Side-chain edits to a minibinder against a DUF6445 family protein

A lone tryptophan stood out among the leucines, phenylalanines and methionines of the binding site on this target, a DUF6445 family protein from Xanthomonadaceae. Every structure and binding effect described here came from computation, not experiment.

Target sequence: MQPLQSHGKFRLTLANDVGRARVHTDHSHWSGILYLSAPEHCQGGTEFFRHRRTNTDRLALNPAELAALGYADGAAMHRDIIERDSNDESAWEPTMTIPMRFNRLVLLRPWFWHTAGPAFGDCAENGRLVYLMFFEQAG

Starting binder, 68 residues: HLSLEQLEKIVLNYLEAIEKLEDKLKKVKEVAVIEIGKDGKVKVIAYKVNGELVSSNVYDPGIKLHFQ

The predicted pose of the binder on its target:
């Protein structure tokens, strides 16, 4: 197995910075969210979903699955599901919640439908602080 | 609260742990939840394979699967 290649950054988000989290996928091989907010301020977490209309929990990865769902390719499936429904709460059924906890790493396969969780706080001491990691598969 | 230097140390510890866990992580189909304790031990709390939660350690009751 080729060694994983990663890049990462700290991210602070506050209650006023952005609206609601959108259901999405990432392009990485693994996405990582290391929770670093102080324990007393941790709230929310990473959520995973089933898309109700298509009864899927993830972006299909191969041509046979795509064809069975009626999609020509992954881009077509992503447009039909994410571009159409990512902001529509009624389109999504929660399937798993991993609570935010200081000193917890969530490593996920980014082709599963997921959200980053809510922003909170008003400063560095009480806001949502994470270290984001994105891993590429070499070769 | 922690200094930037302390936060960077935590990050480096997790990056090192991921590198060492690479073979175990191959089996993970959806998600792994990992915590490094004060003793430096790496704990895989939960992971999900083919829609089922599979854990090799004590289960964290805060992690919830929402079944229909």
């Amino acid at each position: 197995m080729q060694p994983l290649q990663s890049h990462g950054k700290f991210r602070l988000t506050l209650a006023n910075d952005v609206g609601r989290a959108r259901v999405h996928t990432d392009h990485s091989h693994w996405s990582g969210i290391l929770y670093l907010s102080a324990p007393e301020h941790c709230q929310g977490g990473t959520e995973f979903f089933r898309h109700r209309r298509t009864n899927t929990d993830r972006l299909a990865l191969n041509p046979a699955e795509l064809a069975a769902l009626g999609y020509a390719d992954g881009a077509a499936m992503h447009r039909d599901i994410i571009e159409r429904d990512s902001n529509d709460e009624s389109a999504w059924e929660p399937t798993m919640t991993i609570p935010m906890r200081f000193n917890r790493l969530v490593l996920l396969r980014p082709w599963f439908w997921h959200t980053a969780g809510p922003a909170f706080g008003d400063c560095a001491e009480n806001g949502r602080l994470v270290y984001l990691m994105f891993f590429e598969q070499a070769g | 609260h922690l200094s930037l230097e302390q936060l960077e140390k935590i990050v480096l510890n997790y990056l090192e742990a991921i590198e060492k866990l690479e073979d175990k992580l191959k089996k993970v189909k959806e998600v792994a939840v990992i915590e490094i304790g004060k003793d430096g031990k790496v704990k895989v709390i939960a992971y999900k394979v083919n829609g089922e939660l599979v854990s090799s350690n004590v289960y964290d009751p805060g992690i919830k699967l929402h079944f229909q």

In the starting model, the binder's first helix lay across hydrophobic target side chains, while its first strand paired with the target strand carrying L105 and L107. A script chose the edits, and each mutant was made from and compared with the parent, meaning the best design so far.

On a quick pass, E22D+E35A seemed to hurt predicted binding badly. In the parent, helix residue E22 rested against target L4, and strand residue E35 formed salt bridges with target R101 and R104. The mutant could not be placed reliably on the target, so its contacts were unknown and neither edit could be blamed alone.

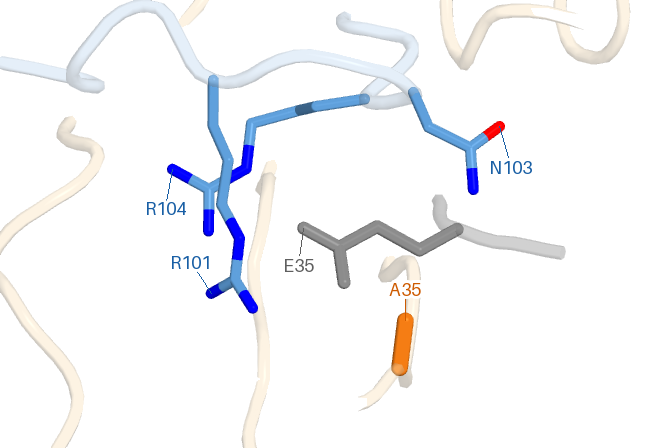
E35A, laid onto the parent's pose, with the old side chain gray, the new one orange, and target R101, N103 and R104 blue. Only one of the repeated predictions is pictured each time, with dashes for its possible hydrogen bonds; the description keeps to bonds found in a majority of the models.

When V11L+I34W went into the binder, predicted affinity fell. On the helix, L11 kept target F10 and Y131 and added L34; on the strand, W34 preserved the contacts with target L105 and L107. Binder L15, however, lost target M133. The added bulk may have disturbed the helix's seating, though the two edits were not separated.

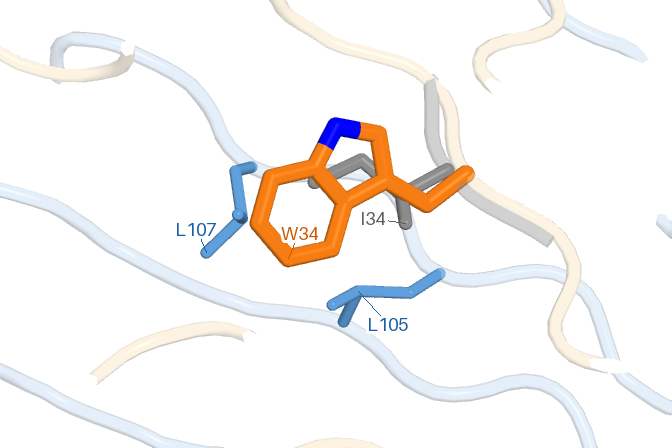
I34W beside target L105 and L107.

Binding-wise, the L25E mutant was predicted to be severely impaired. Helix residue L25 had leaned on target L107, whereas glutamate found no stable partner. The binder shifted, and its L7 left target F10 and L36. A carboxylate is costly to strip of water, which probably made it a poor fit beside leucine.

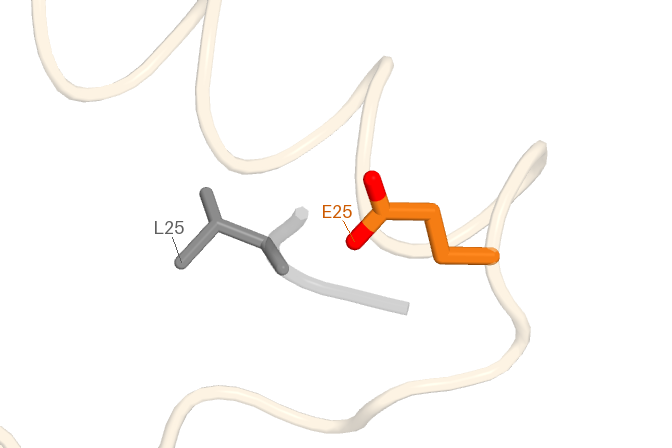
L25E, with the parent laid onto the mutant's pose.

The computed effect of H1S+E22R on target engagement was an improvement, and this mutant became the parent. Binder position 1 only grazed target E125 before and after. R22 traded target L4 for M1 and Q2, hydrogen-bonding to the Q2 backbone. Binder V49 also gained target F48, T95 and F112, while E35 lost its bridge to target R101. Arginine's reach may have helped, but neither edit was made alone.

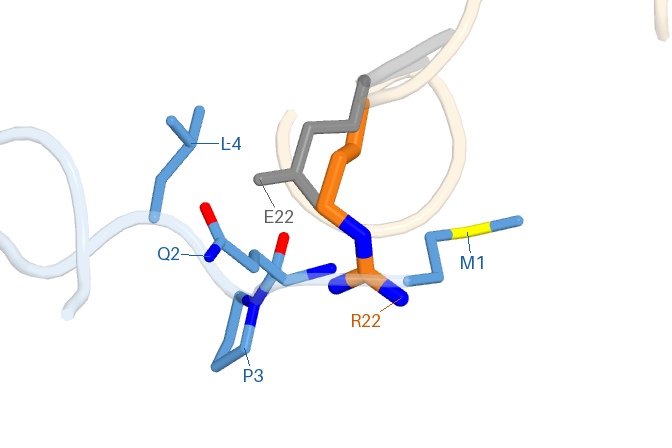
E22R beside target M1, Q2, P3 and L4.

At first look, Y14D+V28D seemed to weaken modelled binding greatly. Helix residue Y14 had touched target L34, N103 and L105 and hydrogen-bonded to N103; aspartate kept only L34. In the binder's loop, D28 lost valine's packing against target W30 and its backbone bond to R109. Bringing charges to two largely nonpolar spots was a likely cause.

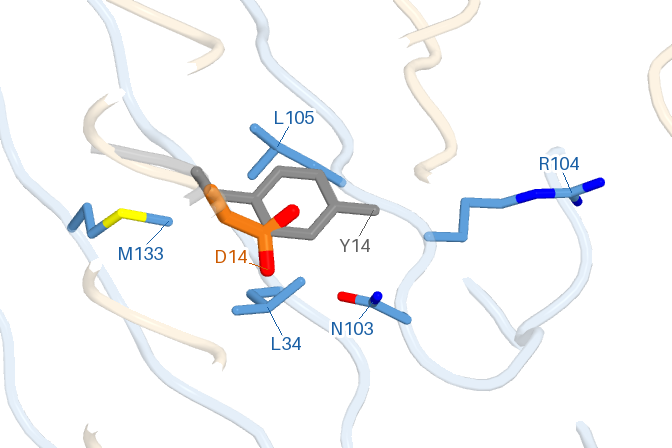
Y14D among target L34, N103 and L105.

With R22A+K29Q in the binder, expected affinity dropped. Alanine lost arginine's hold on target M1 and Q2, while loop position 29 stayed at the fringe of target R109 and F112. Binder V49 also gave up its recently gained contacts. These losses apparently outweighed gains elsewhere, including a salt bridge from binder D60 to target R104.

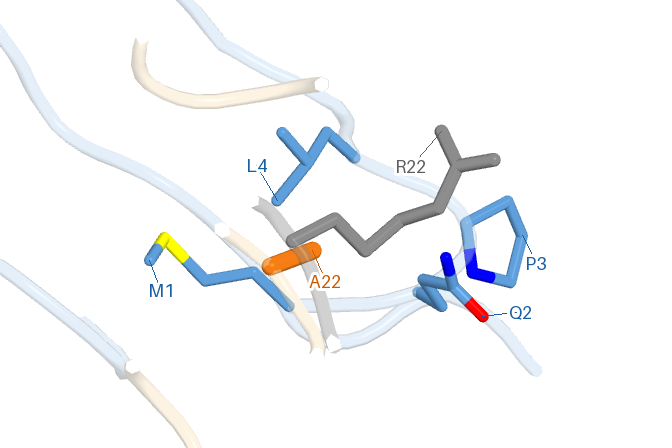
R22A near target M1, Q2, P3 and L4.

In predicted binding, the E30D mutant was improved, and it became the parent, carrying H1S+E22R along. The shorter acid kept this loop position's backbone hydrogen bond with target R109 and its packing against F112. The contacts did not explain the gain.

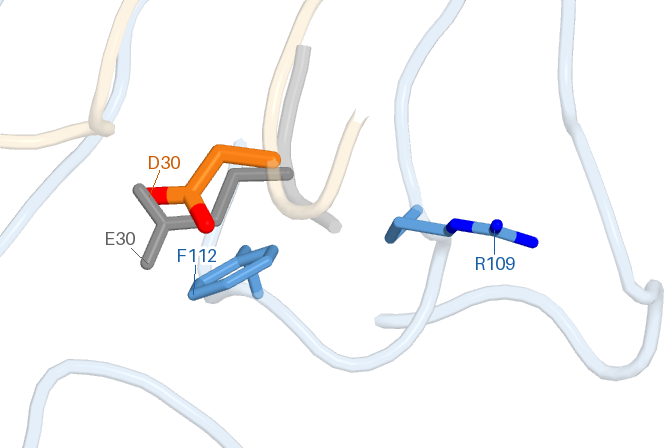
E30D beside target R109 and F112.

The effect of I18S was a large reduction in modelled target engagement. From the helix, I18 had nestled against target L105 and F135; serine made no lasting contact. The pose moved, pulling binder L2 off target F102. A small polar side chain probably could not fill the hydrophobic space that located the helix.

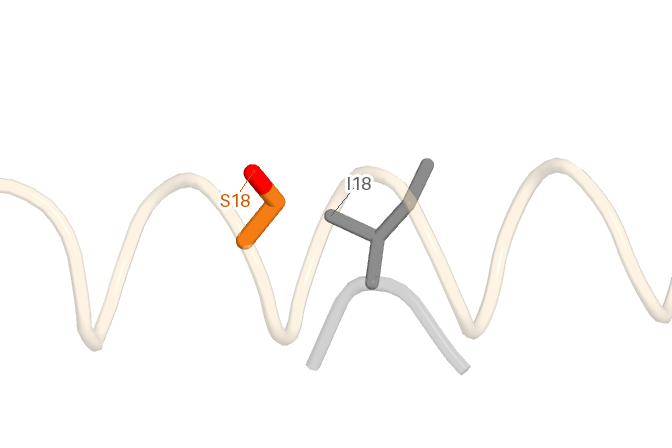
I18S, with the parent laid onto the mutant's pose.

A quick assessment of E19K+A32D suggested much weaker predicted binding. Helix residue E19 had only brushed target M1 and Q2, and lysine held nothing steadily. Strand residue A32 had shared a backbone hydrogen bond with target L107, which aspartate lost. In the shifted pose, binder I34 paired with that leucine instead, suggesting that the strand had slipped to avoid burying a charge.

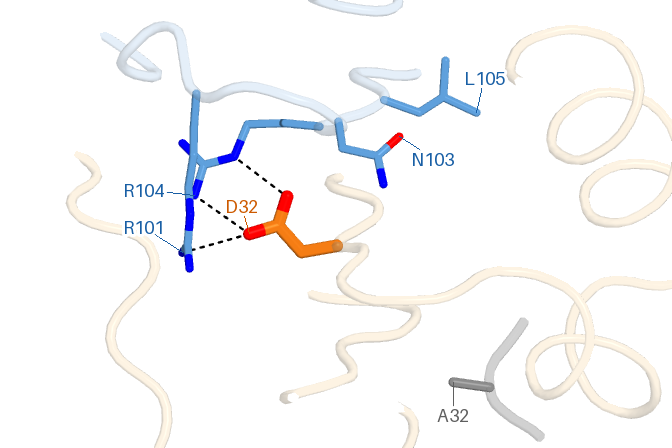
A32D, with the parent laid onto the mutant's pose, near target R101, N103, R104 and L105.

When E19N was put into the binder, predicted affinity held, and the parent was kept. Asparagine lost glutamate's faint contact with target M1 and Q2, which had presumably contributed little.

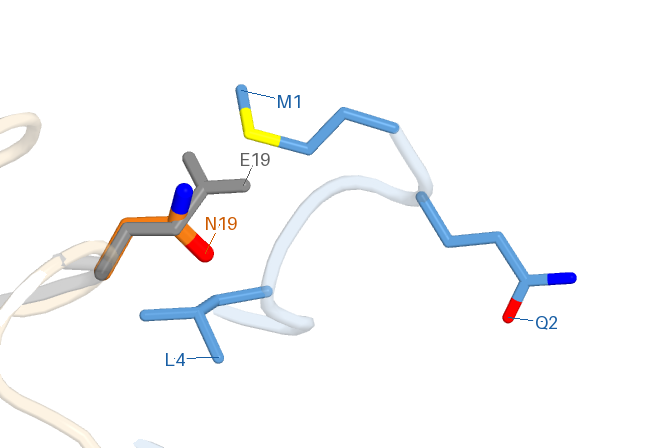
E19N near target M1, Q2 and L4.

Binding-wise, the Y14N mutant was essentially unchanged in the prediction and was not adopted. Asparagine still touched target L34 and hydrogen-bonded to N103, though it lost L105 and the bond to the N103 backbone. The aromatic ring therefore looked dispensable, perhaps because a neutral amide preserved enough of its role.

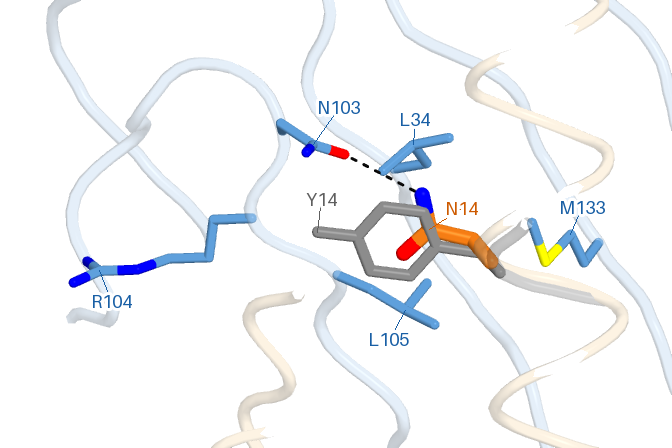
Y14N among target L34, N103 and L105.

With V31L, computed target engagement was comparable to that of the parent, which stayed in place. This strand residue kept target F48 and exchanged M96 for I98 and L108, apparently an even trade of hydrophobic contacts.

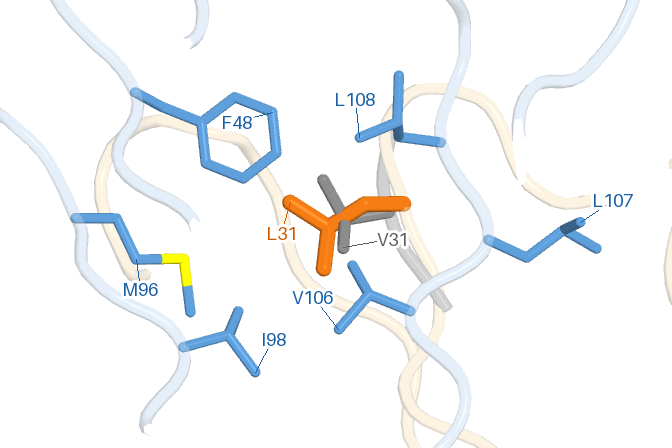
V31L among target F48, M96, I98 and L108.

On a quick pass, E35R seemed neutral for predicted binding and was set aside. In this parent, E35 bridged to both target R101 and R104, whereas arginine merely skimmed N103. Tolerance of a charge reversal suggested that the bridges gave little net benefit, as often happens where water competes for the charges.

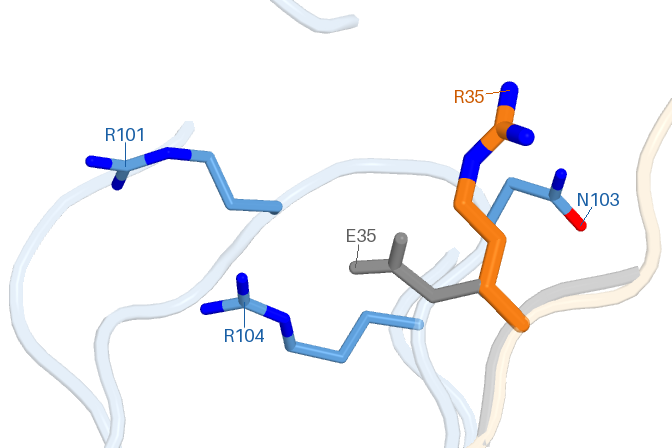
E35R near target R101, N103 and R104.

When A32V+P61I went in, expected affinity stayed level, and the parent remained. V32 retained the backbone bond with target L107 and added packing against W30 and L107. Binder loop position 61 had no settled contact in either form. There seemed to be room for valine on the strand, but no clear reward.

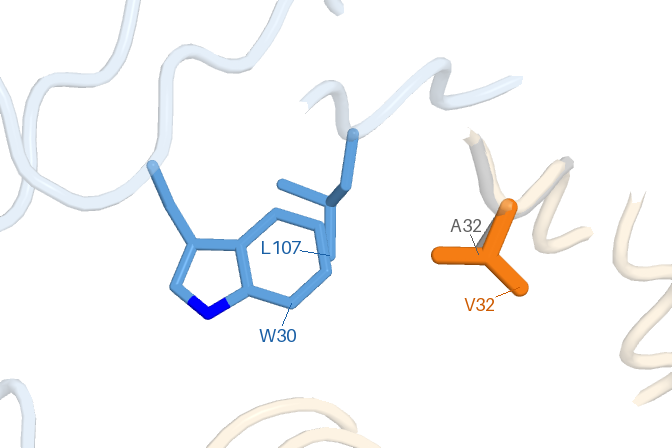
A32V beside target W30 and L107.

In modelled binding, the L15W mutant was about unchanged, so it was not carried forward. Leucine on the helix had touched only target M133; tryptophan also reached S6, H7, Y131 and F135 and hydrogen-bonded to Y131. The contacts did not reveal why this wider footprint brought no advantage.

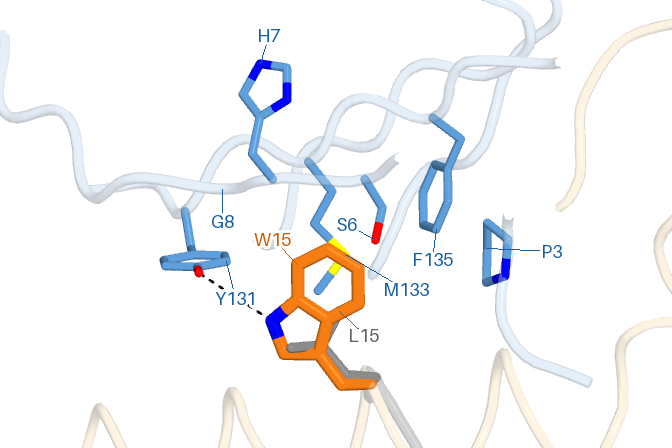
L15W among target S6, H7, Y131, M133 and F135.

The reversion R22E left predicted target engagement comparable, and arginine was retained. In this parent, R22 only grazed target L4, against which glutamate packed. The earlier gain from H1S+E22R thus could not simply be credited to a positive charge.

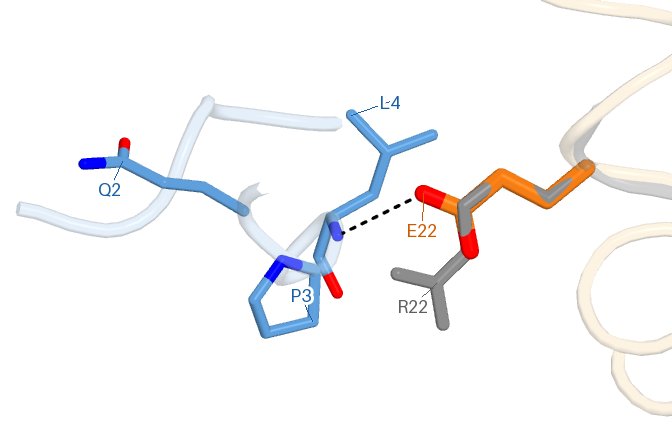
R22E beside target Q2, P3 and L4.

At first look, L4Y+I36R seemed to make little difference to computed binding, and the parent stood. Tyrosine on the helix met target F10 as leucine had, while R36 on the strand lost the backbone bond to target N103. Both positions may have been tolerant, or their effects may have cancelled.

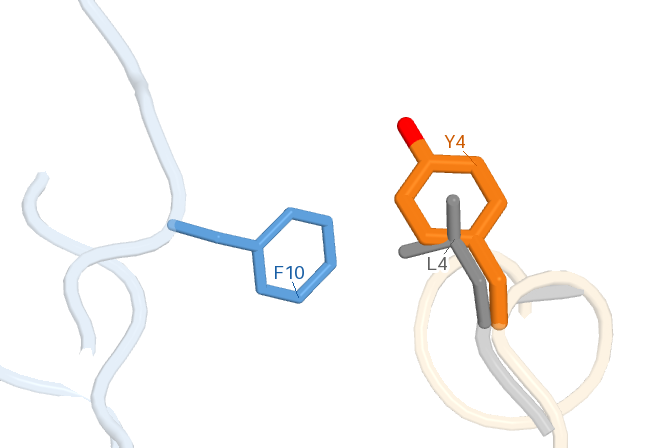
L4Y beside target F10.

With L2W+E19Q in the binder, predicted affinity held steady, and neither edit was kept. Tryptophan in the opening loop took over leucine's contact with target F102, and position 19 went from brushing target M1 and Q2 to brushing P3. Either hydrophobic side chain apparently served against the phenylalanine.

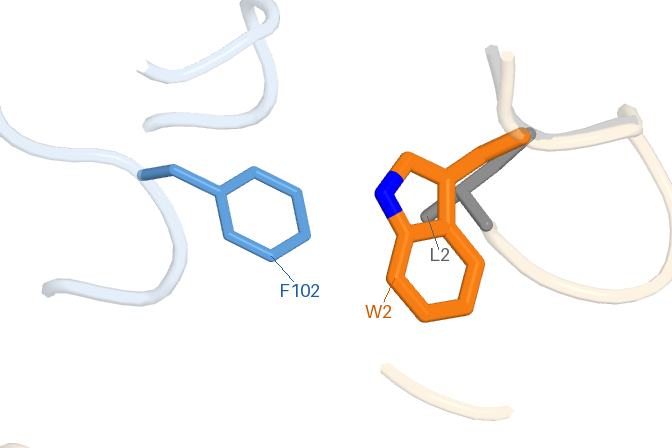
L2W beside target F102.

Binding-wise, the A32S+E35K mutant was predicted to be much like the parent and did not replace it. Serine kept the backbone bond with target L107, while lysine gave up the bridges to target R101 and R104. Target W30 lost binder V28 but met I18, L25 and K26. Strand pairing seemed to matter more than charge pairing.

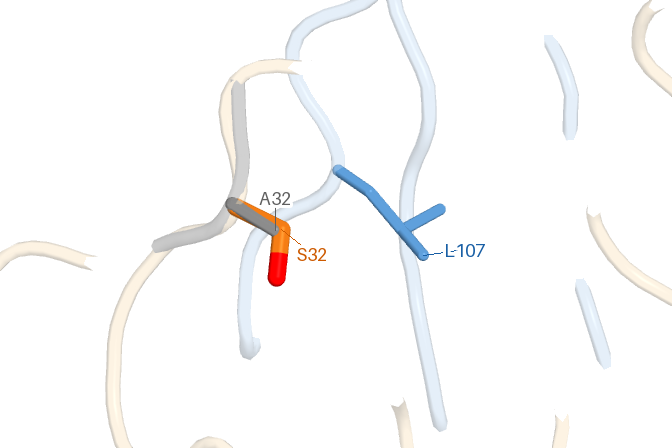
A32S beside target L107.

The best design overall carried H1S+E22R+E30D. Its predicted binding was far better than the starting binder's, and its interface was modelled with confidence.

Final sequence: SLSLEQLEKIVLNYLEAIEKLRDKLKKVKDVAVIEIGKDGKVKVIAYKVNGELVSSNVYDPGIKLHFQ

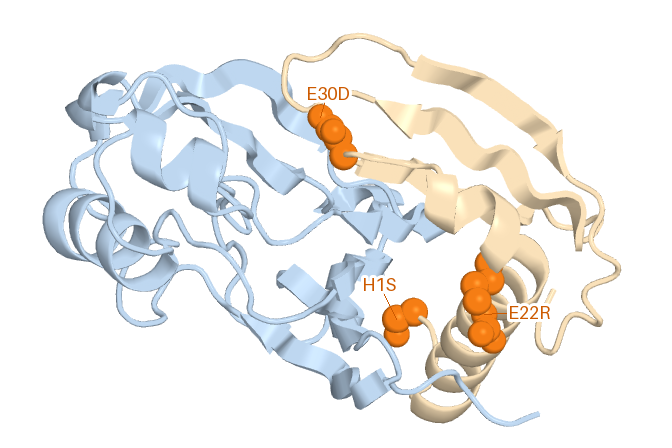
The final complex, with the target pale blue, the binder pale orange and side chains that differ from the start as orange spheres.

The predictions favored a binder that joined a hydrophobic helix face to a paired strand. On the helix, L7, I10, V11, L15 and I18 covered target F10, L36, F102, L105, Y131, M133 and F135. The clearest single-edit evidence supported nonpolar side chains at binder positions 18 and 25, although L25 made no steady contact in the final model. Position 14 accepted tyrosine or asparagine, both neutral hydrogen-bond partners for target N103.

Along the strand and the loop before it, the models favored backbone bonds from binder positions 30, 32 and 34 to target R109, L107 and L105, with hydrophobic residues at 31 and 33. Aspartate was preferred to glutamate at 30, and alanine, valine or serine fitted at 32. Binder V28 covered target W30, and Y47 and V49 extended the interface to target M96, I98, F48 and F112. Positions 19 and 35 were permissive, and 22 accepted a long side chain of either charge.

The predictions argued against serine at binder position 18 and glutamate at 25. Less certainly, because these edits came in pairs, they disfavored aspartate at 14, 28 or 32, short side chains at 22, and added bulk at 11 and 34 together. Keeping the helix seated and the strand in register appeared to count for more than adding contacts.